# Substitutions in an antibody Fv against a Nif3-like protein

The target was a bacterial Nif3-like dinuclear metal center hexameric protein.

Target sequence: MSNVQQLLEQYVKAVRFPDVSGFEILELLDIRSSLALRESELDEAQQAQLEEADSLFLHHIPLLYERISTLGPLSELRRRAAVPCSHWWWYLEKLVLREPIKG

Starting Fv, with heavy (H:) and light (L:) chains each numbered sequentially: VH: QVQLVQSGAEVKKPGSSVKVSCKASGYTKRFIYIHWVRQAPGQGLEWMGVILPLFGLTDYNQRFKGRVTITADESTSTAYMELSSLRSEDTAVYYCARSDSVSFNFPYWGQGTLVTVSS VL: DIVMTQTPLSLSVTPGQPASISCRSSRSLEDYSMLYSVHWYLQKPGQSPQLLIYKVSNRYIGVPDRFSGSGSGTDFTLKISRVEAEDVGVYYCSQATHTQVTFGQGTKLEIK

Predicted starting complex, target first:
Amino acid sequence: MSNVQQLLEQYVKAVRFPDVSGFEILELLDIRSSLALRESELDEAQQAQLEEADSLFLHHIPLLYERISTLGPLSELRRRAAVPCSHWWWYLEKLVLREPIKG
Amino acid sequence: QVQLVQSGAEVKKPGSSVKVSCKASGYTKRFIYIHWVRQAPGQGLEWMGVILPLFGLTDYNQRFKGRVTITADESTSTAYMELSSLRSEDTAVYYCARSDSVSFNFPYWGQGTLVTVSS
Amino acid sequence: DIVMTQTPLSLSVTPGQPASISCRSSRSLEDYSMLYSVHWYLQKPGQSPQLLIYKVSNRYIGVPDRFSGSGSGTDFTLKISRVEAEDVGVYYCSQATHTQVTFGQGTKLEIK
């Protein structure tokens, strides 16, 4: 099983069971960022799995935001993780409020 | 070759505090968790808490009721555990351990630091 | 807090014979994430603990294949197919749910 397939399976499982601690959600965000860096390695079936998992992620945004907010402000977490603004999954507070993501 | 090297044994009086260090070296990952686990003589393992140094985020075993503080210094790759208001029951070997995922399995352990609290 | 209860607490085994250690959680671990963050450690005399099995059934690198783990829900088992002299020590299970780690009380394994 390839490394990118392992990451995809982790992401798919995590979005199916989102009622977890803030630390687990933080790791979920990191896994999704790792997949984004390796998107060219995904075949058509894997890309479809990723899109379905992203849809589940979007359905769970209020819960994910509530849980990760226990760790502190998301803007500070993003800054410490040095994530690019194209990684929209790190912007839960914007997505909950339907605000534009700014660089 | 991940290694965790802890500070040396200490003898403390009741009511004082102890601060044990854990210097991590070897292969690093983006998310590295440093845990503290203690073992009283002849007893089992007791988890005390965790730090994720990248973010300075901690979580603790509530049994210690705020007597434990875990910190890290990224510039020296060193984590610290401070236990305050020491009692004789705190006599134990204190281990640091590293996990690389939120499943909190511990493949890497320090050598242990004996802390003796005597009246 | 989730309590992990190990049985037996002490085990005396003739070399070459199998051994089995049970760990039971006070609540079903399926309810938290379906990840089953249950792990097994061996602490040999005078040493720090060492990881044997992680996430129920995965052998850590370098661990002999005579060690295996299984379980679900509340019931988890570590098996040693043929006990060797080097297997002496105390075995601990652990669980990690919502960042809270708890260990079983330990099972001391001795050679007859």
């Amino acid at each position: 099983m390839s490394n990118v397939q392992q990451l995809l399976e982790q992401y798919v499982k995590a979005v199916r069971f989102p009622d977890v601690s803030g630390f687990e959600i933080l790791e979920l965000l990191d896994i999704r960022s790792s997949l984004a860096l390796r998107e060219s390695e995904l075949d058509e079936a894997q890309q479809a799995q990723l899109e379905e998992a992203d849809s589940l992620f979007l359905h769970h945004i209020p819960l994910l935001y509530e849980r990760i907010s226990t760790l502190g402000p998301l803007s500070e977490l993003r800054r410490r993780a040095a994530v690019p603004c194209s990684h929209w999954w790190w912007y839960l507070e914007k997505l909950v409020l339907r605000e534009p993501i700014k660089g | 070759q991940v290694q965790l090297v802890q500070s040396g044994a200490e003898v403390k009086k009741p009511g004082s505090s102890v601060k044990v260090s854990c210097k991590a070296s070897g292969y690093t990952k983006r998310f590295i968790y440093i845990h503290w686990v203690r073992q009283a003589p002849g007893q089992g393992l007791e988890w005390m808490g965790v730090i994720l140094p990248l973010f300075g985020l901690t979580d603790y075993n509530q049994r210690f009721k705020g007597r434990v503080t875990i910190t890290a210094d990224e510039s020296t790759s060193t984590a610290y555990m401070e236990l305050s208001s020491l009692r004789s029951e705190d006599t134990a070997v204190y281990y640091c351990a590293r996990s690389d995922s939120v499943s909190f399995n511990f493949p890497y352990w320090g050598q242990g630091t004996l802390v003796t609290v005597s009246s | 807090d989730i309590v992990m209860t190990q049985t037996p607490l002490s085990l005396s085994v003739t070399p070459g014979q199998p051994a089995s250690i049970s760990c039971r959680s006070s609540r079903s671990l399926e309810d938290y994430s379906m990840l089953y963050s249950v792990h097994w450690y061996l602490q040999k005399p005078g040493q720090s603990p060492q990881l044997l099995i992680y996430k129920v059934s995965n052998r850590y690198i370098g661990v002999p294949d005579r060690f295996s783990g299984s379980g679900s829900g509340t019931d988890f088992t570590l098996k040693i197919s043929r006990v060797e002299a080097e297997d002496v020590g105390v075995y601990y299970c652990s669980q990690a749910t919502h960042t809270q780690v708890t260990f079983g009380q330990g099972t001391k394994l001795e050679i007859k």

Every structure and binding outcome here comes from computation rather than measurement.

## H:L52E

When H:L52E was introduced into the starting design, the first template, predicted binding declined sharply. H:Leu52, in CDR-H2, had rested against target Phe23. The mutant could not be placed confidently on the target, so its contacts were unknown, but burying a charge beside an aromatic ring was probably costly.

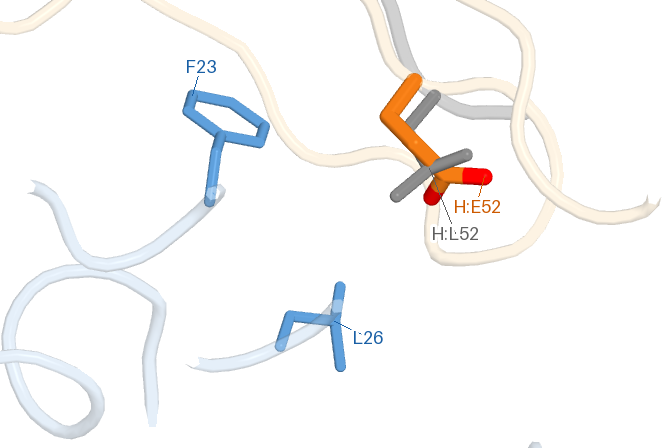
H:L52E near target Phe23 and Leu26, with the old side chain gray, the new one orange and target residues blue. Throughout, dashed lines are the polar contacts of just the one model drawn; the text counts only contacts that most of the models share.

## H:L57I/H:V102P/L:S33V/L:L35I

For H:L57I/H:V102P/L:S33V/L:L35I, predicted affinity stayed near the template's. H:Ile57 still met target Phe23 and Leu71. In CDR-H3, H:Pro102 kept valine's packing but, having no amide hydrogen, lost the backbone hydrogen bond to target Glu27. In CDR-L1, L:Val33 and L:Ile35 settled against target Phe17 and Lys13, respectively. Gains and losses may have cancelled, and the template was kept.

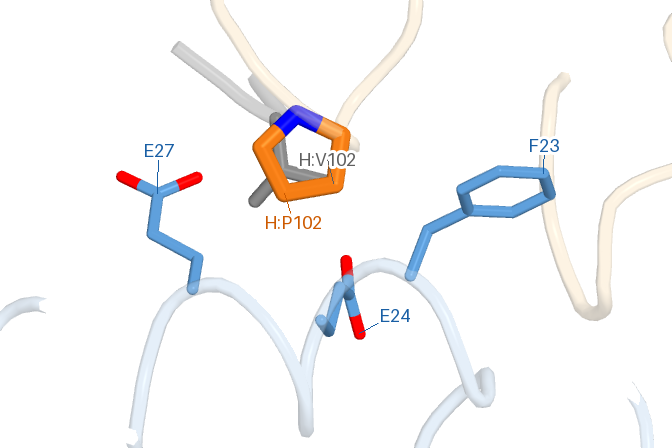
H:V102P beside target Phe23, Glu24 and Glu27.

## H:L52M

Following H:L52M, the modelled complex showed impaired binding. Methionine retained target Phe23 and reached Leu26, while L:His98 lost contact with target Val20. Hydrophobicity alone was apparently insufficient: leucine's branched, less flexible side chain may have fitted better.

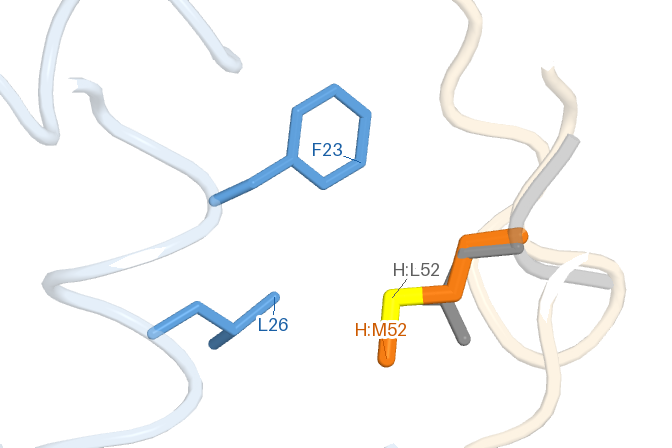
H:L52M beside target Phe23 and Leu26.

## L:T97L

With L:T97L, the binder was predicted to hold the target about as firmly. Neither residue at this CDR-L3 position made lasting contact, and neighboring L:His98 again left target Val20, suggesting that this contact mattered little. The substitution was not kept.

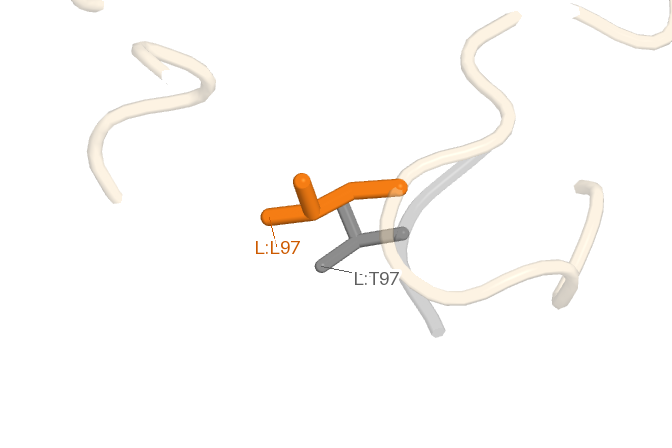
L:T97L, with no target residue close enough to be drawn.

## H:L54F

Once H:L54F was introduced, the computed verdict for binding was improvement. The backbone hydrogen bond from this CDR-H2 position to target Arg80 persisted, and the new ring lay against that arginine, whose flat, charged end suits aromatic partners. H:Phe31 also gained contact with target Glu27, and H:Leu57 with target Leu77. This mutant became the template.

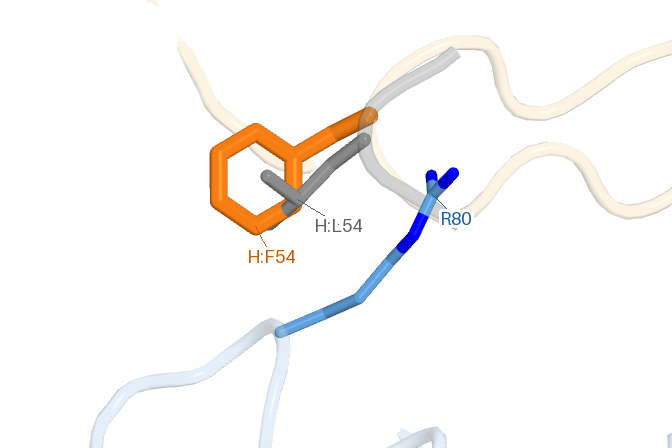
H:L54F beside target Arg80.

## H:F54N

When H:F54N was introduced into the new template, predicted binding fell steeply. Asparagine only grazed target Arg80, losing both the packing and the backbone hydrogen bond. Since leucine had also kept that bond, a bulky nonpolar side chain probably helped seat the loop.

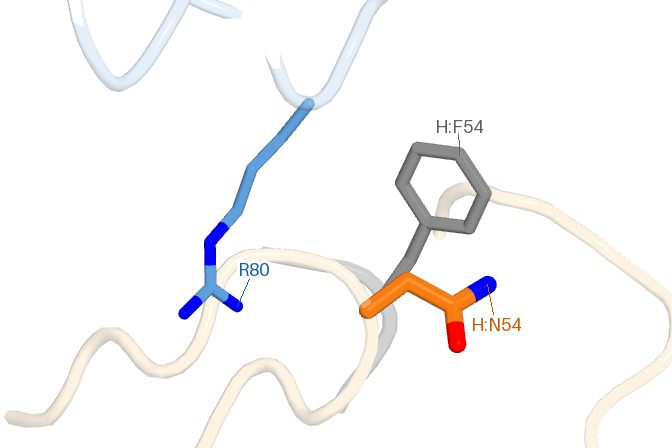
H:F54N near target Arg80.

## H:F31L

The affinity prediction for H:F31L was a large decline from the template. In CDR-H1, H:Phe31 had covered target Leu26, Glu27 and Asp30. Leucine no longer reached Leu26, and H:Tyr33 lost its hydrogen bond to target Glu27. The ring seemed to fill a space that the smaller side chain could not.

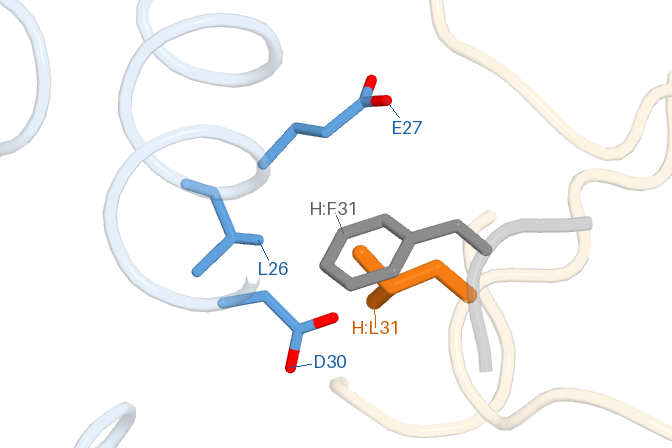
H:F31L near target Leu26, Glu27 and Asp30.

## H:F31E/H:L52T/H:P53S/L:Y32F

Following H:F31E/H:L52T/H:P53S/L:Y32F, the complex showed severely impaired binding in the model. H:Glu31 made no stable contact, plausibly repelled by target Glu27 and Asp30. H:Thr52 still met target Phe23, H:Ser53 lost proline's faint contact with target Arg80, and L:Phe32 leaned on target Phe17. H:Tyr33 disengaged, and H:Arg30 lost its hydrogen bond to the backbone of target Ala81. The previous mutant made H:Glu31 a suspect, though its effect was not isolated.

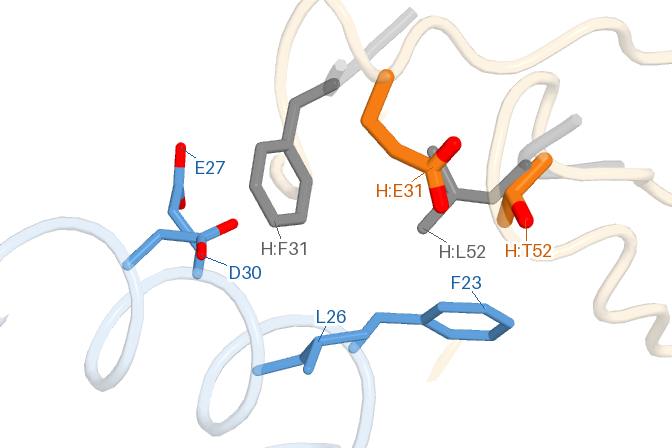
H:F31E/H:L52T near target Phe23, Leu26, Glu27 and Asp30.

## H:V102S

With H:V102S, the binder was predicted to hold the target more firmly. In the template, valine had simply packed against target Phe23, Glu24 and Glu27. Serine kept Phe23 and Glu24 and hydrogen-bonded to Glu27 through both backbone and side chain. Its small size probably eased the approach to the carboxylate. This mutant became the template.

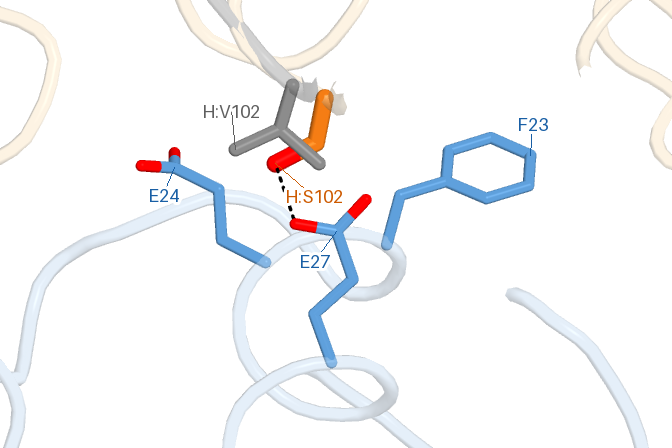
H:V102S beside target Phe23, Glu24 and Glu27.

## H:F55Y/H:L57V/H:S102A/L:Y32S

Once H:F55Y/H:L57V/H:S102A/L:Y32S was introduced, the predicted result was stronger binding. H:Tyr55 still nestled among target Leu26, Leu77, Arg80 and Ala81, though without its predecessor's backbone bond to Arg80. H:Val57 kept target Phe23 and Leu71 but lost Leu77. H:Ala102 retained the backbone bond to target Glu27, suggesting that serine's hydroxyl was dispensable. L:Ser32, like the tyrosine, stayed unengaged.

H:Asp59 gained contact with target Phe23, while H:Arg30 lost its salt bridge to target Asp30. These contacts did not readily explain the gain, and no single substitution could be credited. All four were carried into the template.

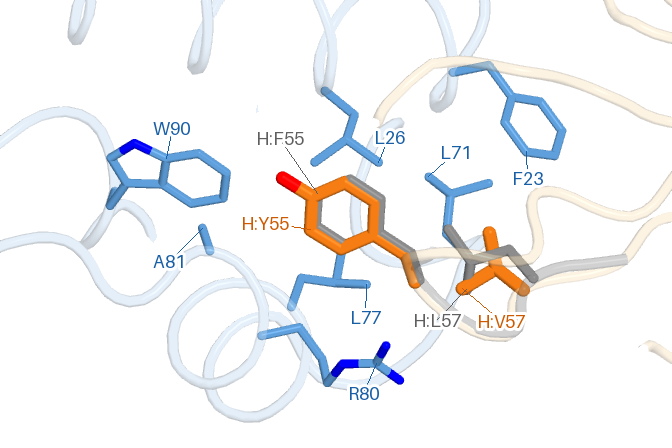
H:F55Y/H:L57V among target Phe23, Leu26, Leu71, Leu77, Arg80, Ala81 and Trp90.

## H:Y33H/H:A102N/L:S32F/L:S33W

When H:Y33H/H:A102N/L:S32F/L:S33W entered the template, computed binding weakened greatly. H:His33 only brushed target Phe23 and lacked tyrosine's hydrogen bond to Glu27. H:Asn102 traded alanine's Phe23 packing and backbone bond for side-chain bonds to target Glu27 and the Phe23 backbone. H:Phe104 also left target Phe23.

L:Phe32 and L:Trp33 reached target Phe17 and Val20, respectively, and the H:Arg30 salt bridge returned. These additions apparently could not offset the uncovering of target Phe23.

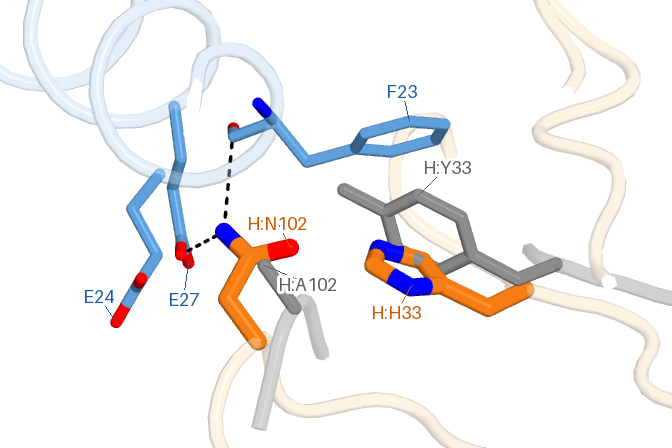
H:Y33H/H:A102N near target Phe23, Glu24 and Glu27.

## L:S33R

For L:S33R, predicted affinity showed no real departure from the template. Serine had only skimmed target Phe17, and arginine found no lasting partner, so little was at stake. The template was retained.

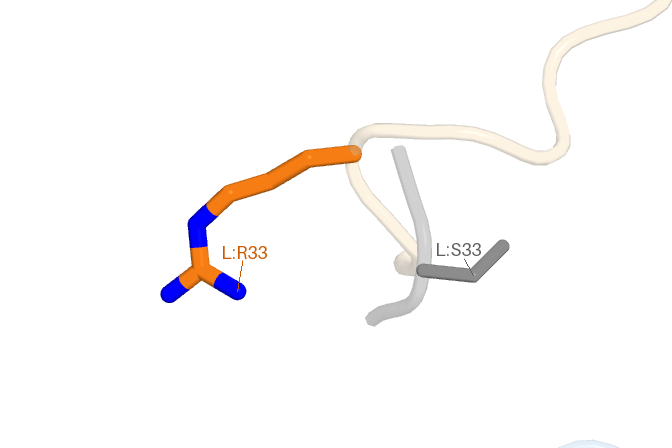
L:S33R, with the old binder overlaid on the new pose and no target residue near enough to be drawn.

## H:F31Y/H:L52I/H:F54L/L:S32G

Following H:F31Y/H:L52I/H:F54L/L:S32G, modelled binding was much poorer. H:Tyr31 kept phenylalanine's contacts and added a hydrogen bond to the backbone of target Glu27. H:Ile52 still met target Phe23, and L:Gly32 hardly touched the target. H:Leu54 gave up the packing on target Arg80, reversing an earlier predicted gain.

H:Tyr33 and H:Arg30 lost their hydrogen bonds, H:Val50 left target Phe23, and L:Asp31 came unfavorably near target Glu24. New contacts from H:Pro53 to target Arg80 and H:Tyr55 to target Trp90 apparently did not compensate, although the cause could not be narrowed to one substitution.

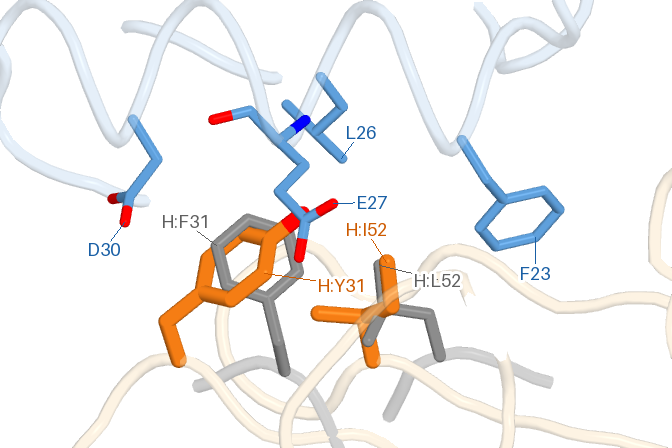
H:F31Y/H:L52I near target Phe23, Leu26, Glu27 and Asp30.

## L:S32Y

With L:S32Y, the binder was expected to grip the target about as firmly. The restored tyrosine lay against target Phe17, which serine had not reached, but this loop contact seemed to add little. Serine stayed in the template.

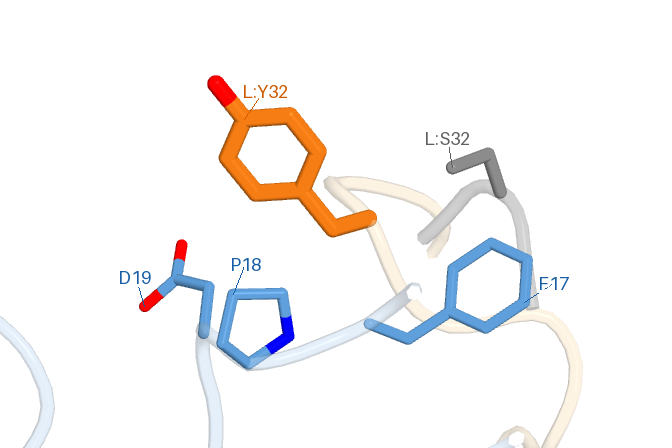
L:S32Y near target Phe17, Pro18 and Asp19, with the old binder overlaid on the new pose.

## H:K29G/H:Y55F/L:S33R/L:T97L

Once H:K29G/H:Y55F/L:S33R/L:T97L was introduced, the computed verdict was essentially no change. H:Gly29, L:Arg33 and L:Leu97, like their predecessors, had little or no target contact. H:Phe55 kept tyrosine's partners and added target Trp90, and the H:Arg30 salt bridge re-formed. Either ring therefore seemed acceptable at H:55. None of these substitutions was kept.

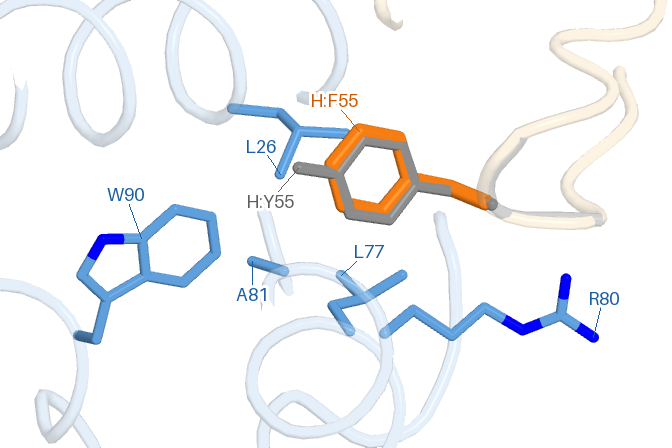
H:Y55F among target Leu26, Leu77, Arg80, Ala81 and Trp90.

## H:G56A

When H:G56A was introduced into the template, predicted binding held roughly steady. Alanine, like glycine, only grazed target Arg80, while neighboring H:Tyr55 reached target Trp90. CDR-H2 seemed to tolerate the methyl group without profiting, and glycine was retained.

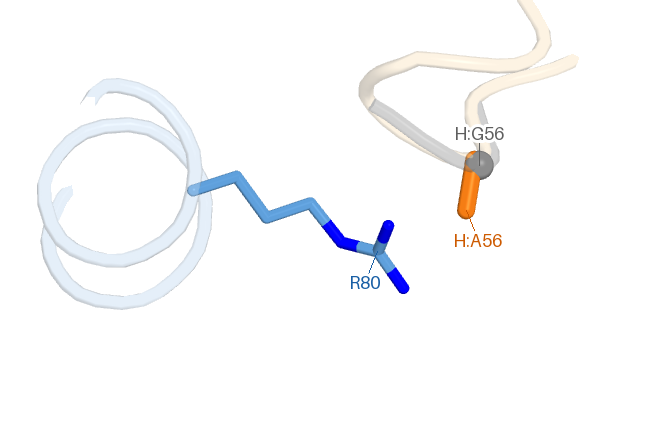
H:G56A near target Arg80.

## The final design and the target's preferences

The best design carried H:L54F/H:F55Y/H:L57V/H:V102A/L:Y32S. It had a confidently modelled interface and was predicted to bind far better than the starting Fv.

Final sequence: VH: QVQLVQSGAEVKKPGSSVKVSCKASGYTKRFIYIHWVRQAPGQGLEWMGVILPFYGVTDYNQRFKGRVTITADESTSTAYMELSSLRSEDTAVYYCARSDSASFNFPYWGQGTLVTVSS VL: DIVMTQTPLSLSVTPGQPASISCRSSRSLEDSSMLYSVHWYLQKPGQSPQLLIYKVSNRYIGVPDRFSGSGSGTDFTLKISRVEAEDVGVYYCSQATHTQVTFGQGTKLEIK

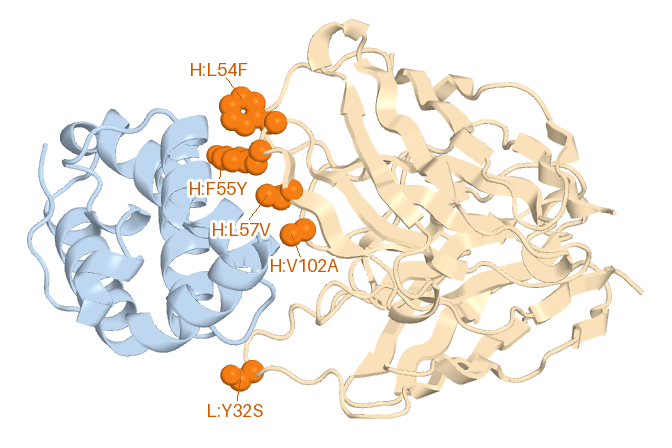
The final complex, with the target pale blue, the binder pale orange and side chains that differ from the start as orange spheres.

The predictions favored a heavy-chain interface centered on target Phe23, enclosed by H:Tyr33, H:Val50, H:Leu52, H:Val57, H:Asp59, H:Ala102 and H:Phe104, with L:Thr99 alongside. At H:52, leucine was preferred over methionine and especially glutamate.

They also favored aromatic rings: phenylalanine at H:31 over target Leu26, phenylalanine at H:54 against target Arg80, and tyrosine or phenylalanine at H:55 between target Leu26 and Leu77. Target Glu27 was best served by hydrogen bonds from H:Tyr33 and the backbone of a small residue, serine or alanine, at H:102. Framework H:Glu74 formed a salt bridge with target Arg80, though its contribution went untested.

The predictions argued against shrinking the rings at H:31 or H:54, placing acids beside target Phe23 at H:52 or near its acidic neighbors, and sacrificing central packing for extra light-chain contacts around target Phe17, which brought no evident benefit.